# Side-chain substitutions in a nanobody designed against a bacterial translational repressor

A helical leucine, ringed by nanobody side chains in the starting model, was the most distinctive residue of the site. It belonged to the target, the cytotoxic translational repressor of a toxin-antitoxin stability system from a Verrucomicrobiota bacterium.

Target sequence: MLQIIFSPVSAKELAAMPRAVQLELLDGFQVLPSDFEKADEKYGVLTRGGKTIYRYRVKDYRIYFEKRDDIINVLCVLNKNTFKDFLYRSKWPMSEDQLLQENPKFWQLLENR

Starting nanobody (VHH) sequence: QVQLQESGGGLVQAGGSLRLSCAASAALDNIYLSGWYRQAPGKERAAAAAAWSDGTTYAADSVKGRFTISRDNAKNTVYLQMNSLKPEDTAVYYCAALERTDGLPPYWGQGTQVTVSS

Structure prediction before any mutation:
């Protein structure tokens, strides 16, 4: 099983969630499919400039993480309402992951995490 | 690395009690959150009871007033006292712990079976 690490920033984001949501995120994130290449409701892949990150969905929350060797580094935990700020003014019928993938401010948020 | 081992499961008649134990390989004073999840036959695993380092607790509606979570830091053990057990409490019970929210991974036990007969 891969080792999951929360940064100080992502750990604070988790701790700010309602107690029941914290419990559900921890349960939902402890079992990861072996196939990160398939995008679906539960898992997504975002790529920009040669950098790849992954998305895990629990209800209205999204966990964005990267994988290095056997370690999963959680970069952020976002509520879908915070999420809307990144998706403003989309002209095209694009998926949530596609919209974030093309938004430079989202990738700037992930830096220094 | 913290390792968790559950014990105390078994067969009990409805109305009975059990106490589950979760022994940790490291000191519990660094634990932000500990808890018990359960998976009943045909259902998804869900949180049954949990405790945070600030003393706050959670109990699922189905177990409120019947299940109590506690810690013994001297023994590095988390307990789940289960009273007034019902057949619907039959499940595999898993212990989970998250060390302080400064970047350490969550830990899971392997599970212990609880069976409540009518």
């Amino acid at each position: 099983m891969l080792q999951i690490i929360f940064s100080p920033v992502s750990a604070k984001e988790l701790a700010a969630m309602p107690r029941a949501v914290q419990l559900e995120l921890l349960d939902g994130f402890q079992v990861l499919p072996s196939d990160f290449e398939k995008a679906d409701e539960k898992y997504g892949v975002l790529t920009r400039g040669g950098k790849t990150i992954y998305r895990y969905r629990v209800k209205d929350y999204r966990i964005y993480f990267e994988k290095r060797d056997d370690i999963i580094n959680v970069l952020c935990v976002l509520n879908k309402n915070t999420f809307k700020d990144f998706l403003y003014r989309s002209k095209w019928p694009m998926s949530e992951d596609q919209l974030l993938q093309e938004n430079p401010k989202f990738w700037q948020l992930l830096e220094n995490r | 690395q913290v390792q968790l081992q559950e014990s105390g499961g078994g067969l009990v008649q409805a109305g009975g009690s059990l106490r589950l134990s979760c022994a940790a390989s490291a000191a519990l004073d660094n634990i932000y959150l500990s808890g018990w999840y359960r998976q009943a036959p045909g259902k998804e695993r869900a949180a049954a009871a949990a405790a945070w380092s600030d003393g706050t607790t959670y109990a699922a509606d189905s177990v409120k007033g019947r299940f109590t979570i506690s810690r013994d830091n001297a023994k590095n053990t988390v307990y789940l006292q289960m009273n007034s057990l019902k057949p619907e409490d039959t499940a595999v019970y898993y212990c989970a712990a998250l060390e302080r929210t400064d970047g350490l991974p969550p830990y899971w036990g392997q599970g212990t079976q609880v069976t409540v007969s009518s």

All structures and substitution effects were computational predictions rather than measurements. Residues were numbered sequentially along each chain, not by an antibody scheme.

That leucine, target L23, was contacted by binder L33, Y37, A47, A50, W52 and Y58. Binder D54 and R45 formed salt bridges with target R19 and D27, respectively, while the binder's CDR3 loop touched target Q3 and L26. Each candidate was made from the best design so far and compared with it.

1. Y58E, in CDR2, was predicted to bind more weakly than the starting design. The tyrosine had rested against target L23, and the glutamate variant could not be placed reliably on the target. A carboxylate was probably a poor substitute for an aromatic ring beside a nonpolar leucine.

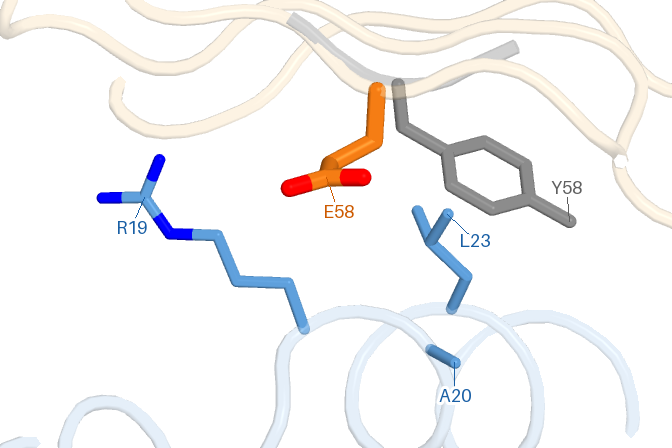
Y58E with target R19, A20 and L23, showing the old side chain in gray, the new one in orange and target residues in blue. Throughout, dashed lines are the polar contacts of just the one model drawn; the text goes by what most predictions agree on, which may be fewer bonds.

2. D54N, also in CDR2, was disfavored by the calculation. The aspartate had formed a salt bridge with target R19, and no dependable model of the complex emerged without it. Because asparagine has nearly the same shape but is neutral, the negative charge appeared to be what mattered.

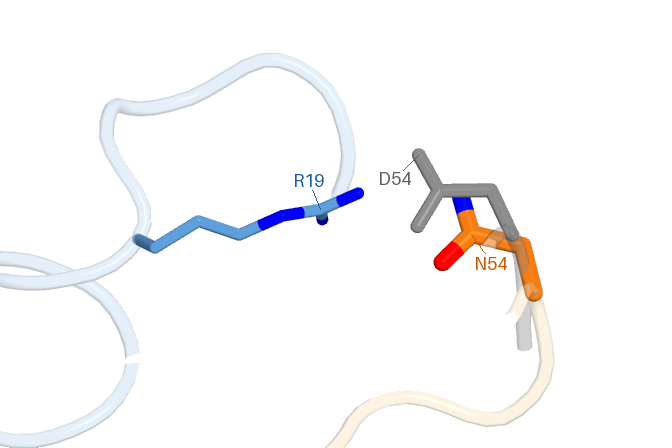
The D54N substitution beside target R19.

3. With Y32R, in CDR1, predicted affinity was lower. The tyrosine had hydrogen-bonded to target R19 and Q22, whereas the binding mode of the variant was uncertain. A positive charge placed close to target R19 may have been repelled by it.

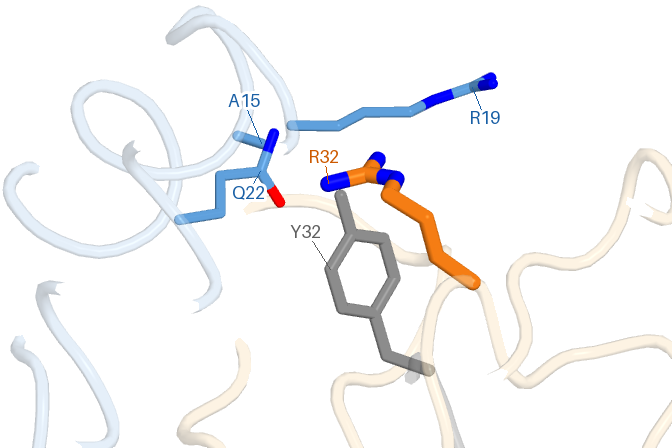
Y32R shown with target A15, R19 and Q22.

4. Y58R reduced predicted binding. As with glutamate, replacing the ring that lay on target L23 left the nanobody without a well-defined position on the target. The similar result with opposite charges suggested a need for nonpolar contact here. The starting design remained the best design so far.

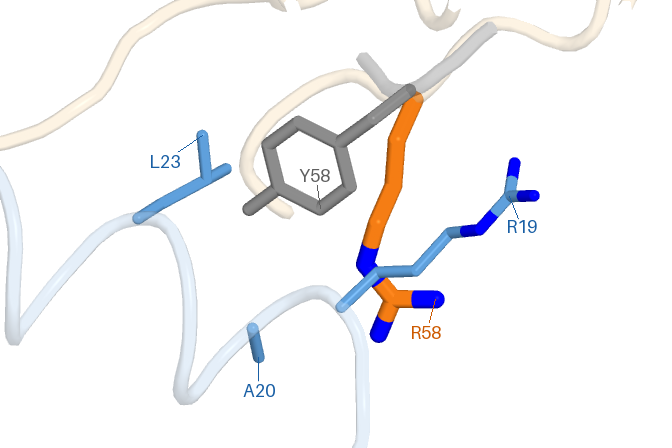
Y58R alongside target R19, A20 and L23.

5. P106L, in CDR3, was predicted to bind far more tightly and was carried forward. Proline had touched only target L26. Leucine lay against target I4, L26 and F29, and its backbone hydrogen-bonded to target Q3 and to the main chain of target I4. Proline lacks an amide hydrogen and restricts the backbone, so its replacement plausibly let the loop pair with the target's strand while filling a hydrophobic patch. Elsewhere, binder Y32, R45 and L104 gained contacts with target A15, Q30 and A11, respectively, and Y32 lost its hydrogen bond to target R19.

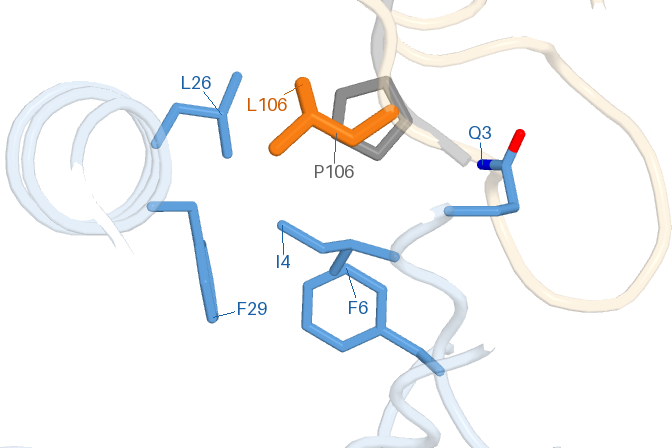
P106L among target Q3, I4, F6, L26 and F29.

6. L98F, in CDR3, was predicted to destabilize the complex and was dropped. The ring kept the leucine's contact with target L26 and also reached target F6 and L14. The main-chain hydrogen bond with target F6 moved from binder G103 to L104. The wider contact did not explain the loss, although a bulky ring may have fitted the space less comfortably.

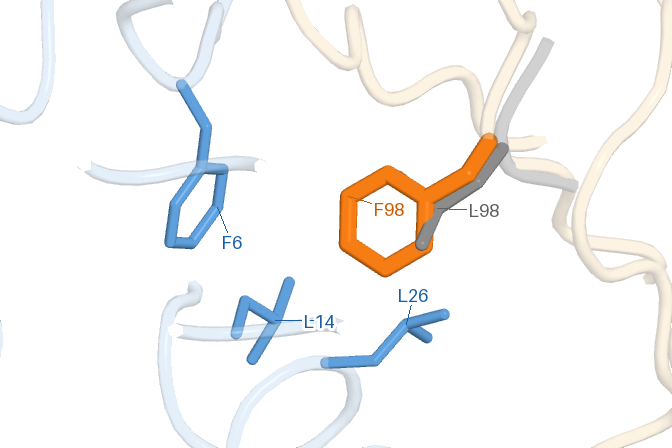
L98F next to target F6, L14 and L26.

7. P105Y, in CDR3, improved predicted binding and joined P106L in the best design so far. Tyrosine lay on target I5, as proline had. Binder L104 took over the main-chain hydrogen bond with target F6 from binder G103 and also settled against that residue. Removing the proline may have eased pairing with the strand, but the same hydrogen-bond shift had accompanied L98F and could not by itself account for the gain.

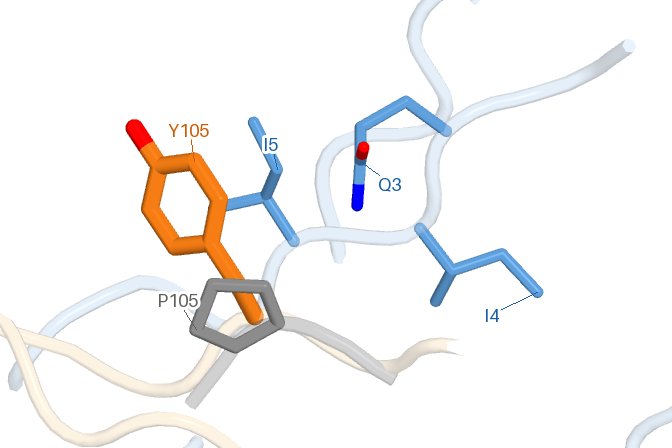
P105Y with target Q3, I4 and I5.

8. L106Y left predicted binding essentially unchanged, and leucine was retained. Tyrosine preserved the main-chain bond with target I4 and the packing against target I4 and L26. It added contact with target F29 and hydrogen bonds to target Q30 and the L26 backbone, but lost the bond to target Q3. The position apparently had room for a ring without benefiting from it.

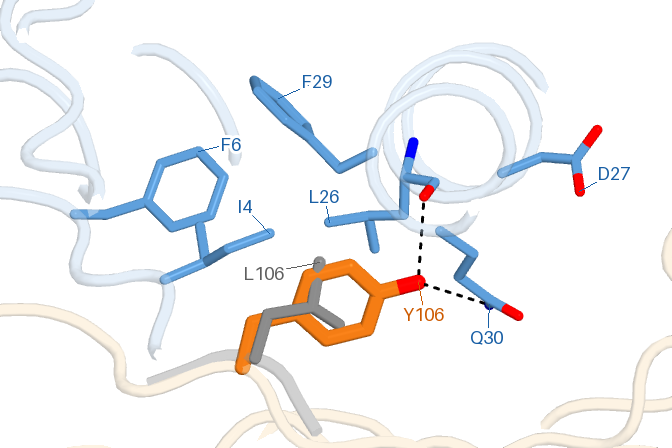
L106Y among target I4, F6, L26, D27, F29 and Q30.

9. W52Q, in CDR2, was strongly disfavored by the calculation. Tryptophan had covered target R19 and L23 while hydrogen-bonding to target Q22, and the variant gave no trustworthy arrangement of the complex. Glutamine can also donate a hydrogen bond, so loss of the broad indole surface was the likelier cause.

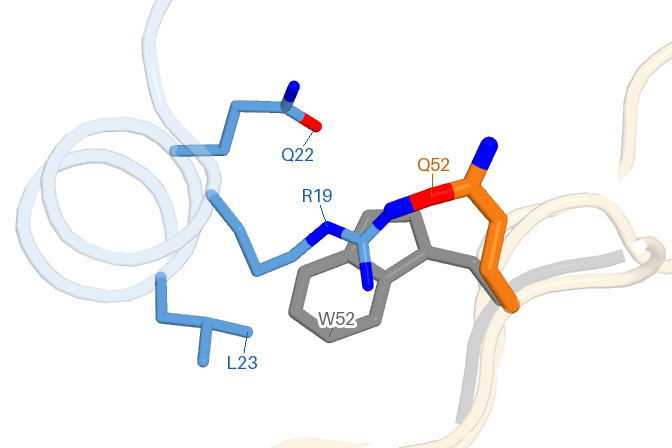
W52Q beside target R19, Q22 and L23.

10. With L104F, in CDR3, predicted affinity was higher, and the substitution was kept. Phenylalanine maintained the main-chain bond with target F6 and the contacts with target F6 and A11, and it extended to target L14. Binder Q3 and Y32 gained packing against target M1 and Q22, respectively, and binder R45 hydrogen-bonded to the backbone of target D27. A hydrophobic side chain with more reach than leucine may have better suited this space between strand and helix.

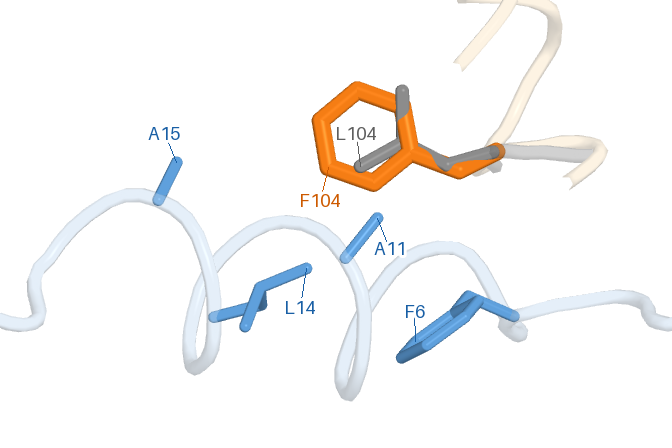
L104F with target F6, A11, L14 and A15.

11. L33M, in CDR1, made no appreciable difference to predicted affinity and was not adopted. Both side chains leaned on target L23, which suggested that either aliphatic residue could supply this contact.

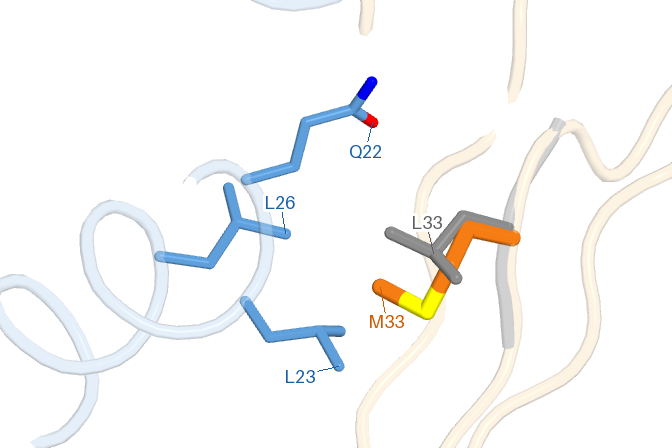
L33M near target Q22, L23 and L26.

12. L98Y was predicted to bind much more weakly. Leucine by now touched target F6 and L26, and tyrosine added target L14. However, binder Y37 and Y94 lost their packing against target L23 and Q30, respectively, and binder R45 lost its bond to the backbone of target D27. Together with L98F, this suggested that a ring here disturbed the fit, and a hydroxyl in nonpolar surroundings may have added to the cost.

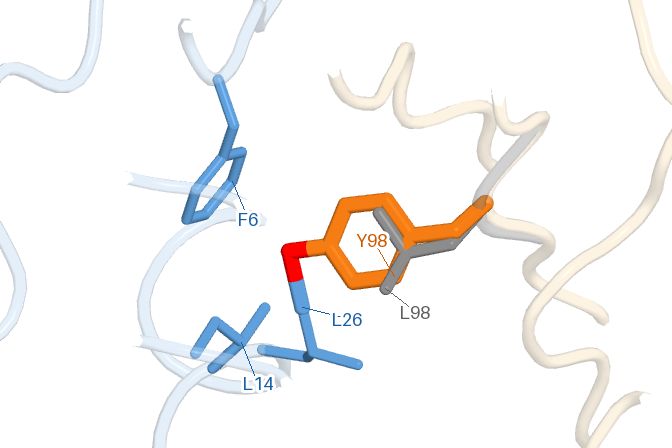
L98Y alongside target F6, L14 and L26.

13. T56S, in CDR2, was neither favored nor disfavored by the calculation, so threonine stayed. It had only grazed target R19, whereas serine hydrogen-bonded to that residue, and binder F104 gained contact with target A15. A peripheral hydrogen bond competes with water, which may explain the lack of benefit.

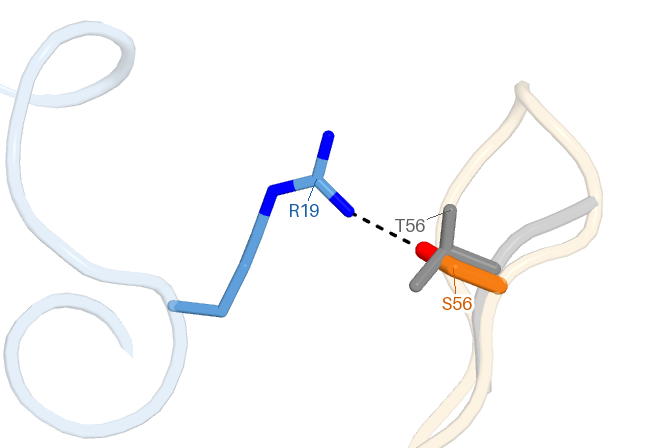
The T56S substitution next to target R19.

14. After G103I, in CDR3, predicted binding was about the same, and glycine was retained. Glycine had made only glancing contact with target F6, S7, P8 and A11. Isoleucine rested on target I5, S7 and P8, and binder F104 again reached target A15. The added contact brought no evident advantage.

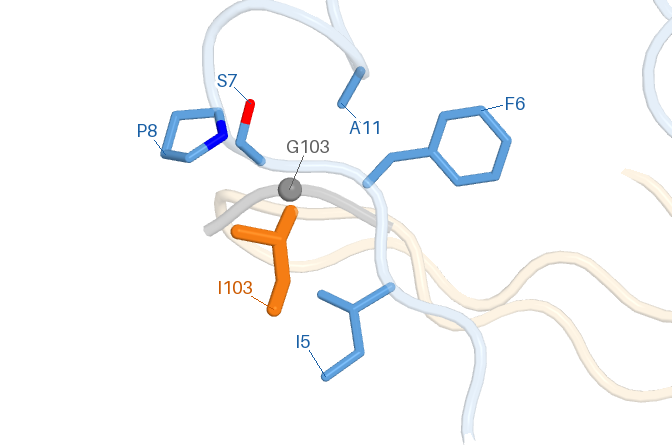
G103I with target I5, F6, S7, P8 and A11.

15. L106I lowered predicted affinity. Isoleucine reproduced the leucine's main-chain bond with target I4 and its contacts with target I4, F6 and L26. Binder Y37, F104 and Y105 gained packing, but binder R45 lost its hold on target Q30 and its bond to the backbone of target D27. Branching next to the backbone may have shifted the nanobody at the expense of these framework interactions.

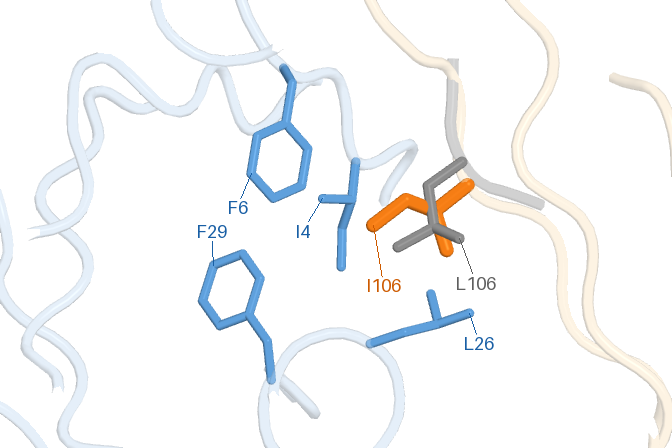
L106I among target I4, F6, L26 and F29.

16. F104M was predicted to bind about as tightly as the best design so far, which kept its phenylalanine. Methionine held the main-chain bond with target F6 and the packing against target F6 and A11, but did not engage target L14. That contact was therefore unlikely to be the sole reason for the earlier gain over leucine.

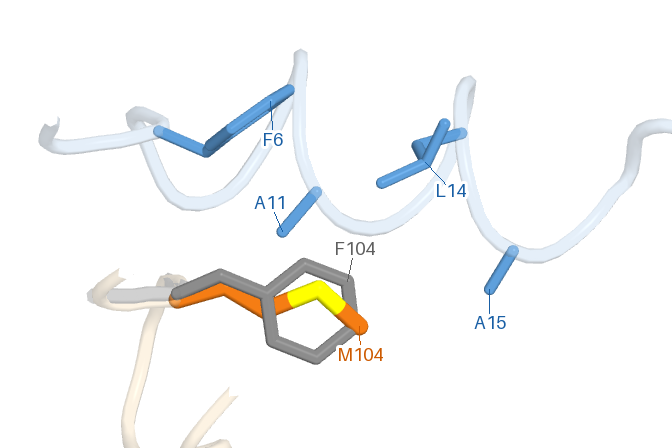
F104M beside target F6, A11, L14 and A15.

17. A50Y, in CDR2, was predicted to destabilize the complex. Alanine had touched target L23, and tyrosine additionally reached target L26 and hydrogen-bonded to target D27. Despite further new contacts elsewhere, binder Y37 lost both its packing against target L23 and its bond to that residue's backbone, bonding instead to target Q30. The large ring probably displaced Y37 from a more useful position.

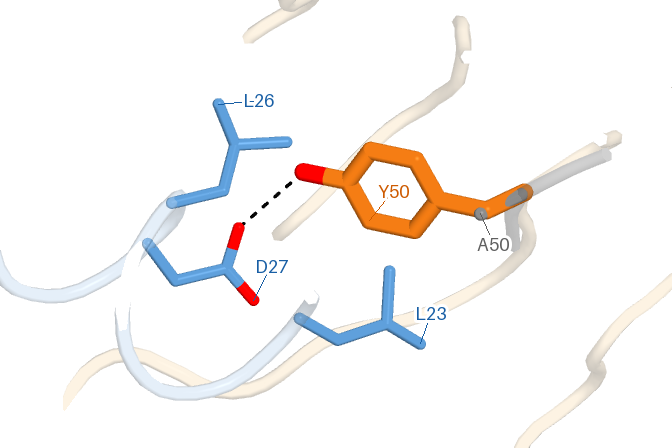
A50Y with target L23, L26 and D27.

18. Y58F left predicted affinity essentially unchanged and was not carried forward. Phenylalanine lay against target L23 just as tyrosine had. Set beside the glutamate and arginine results, this implied that the ring mattered and the hydroxyl was dispensable.

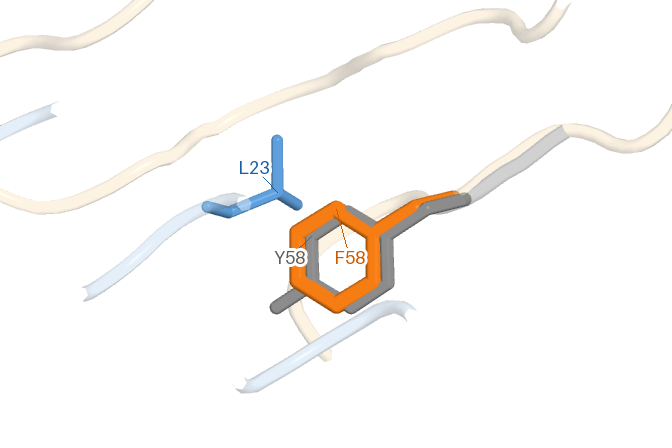
The Y58F substitution beside target L23.

The best design overall was L104F/P105Y/P106L. It was predicted to bind far more tightly than the starting design, and its interface was modelled with confidence.

Final sequence: QVQLQESGGGLVQAGGSLRLSCAASAALDNIYLSGWYRQAPGKERAAAAAAWSDGTTYAADSVKGRFTISRDNAKNTVYLQMNSLKPEDTAVYYCAALERTDGFYLYWGQGTQVTVSS

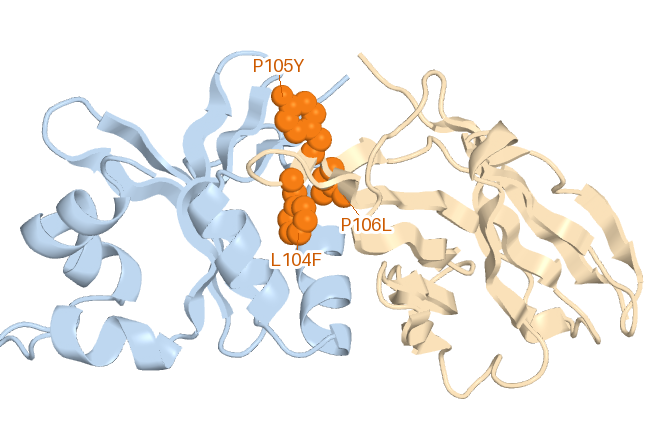
The final complex, with the target in pale blue, the binder in pale orange and side chains that differ from the start as orange spheres.

Taken together, the predictions favored a binder whose CDR3 paired with the target's strand, through main-chain bonds from binder positions 104 and 106 to target F6 and I4. Phenylalanine or methionine suited position 104, and tyrosine was preferred to proline at 105. Leucine or tyrosine suited 106, where replacing proline gave the largest predicted gain.

On the helical part of the site, the predictions favored nonpolar cover for target L23: tryptophan at binder position 52, an aromatic ring at 58, leucine or methionine at 33, and a small alanine at 50. Aspartate was preferred at binder position 54, opposite target R19, and tyrosine at 32, beside target Q22. Leucine at binder position 98 fitted against target F6 and L26, while framework residues Y37, R45 and W108 of the binder held the target from L23 to Q30.

The calculation disfavored a charge at binder position 58, arginine at 32, loss of the charge at 54, glutamine at 52, isoleucine at 106, and aromatic rings at 50 or 98. Additional contacts alone did not ensure higher predicted affinity, particularly when existing framework interactions were lost in exchange.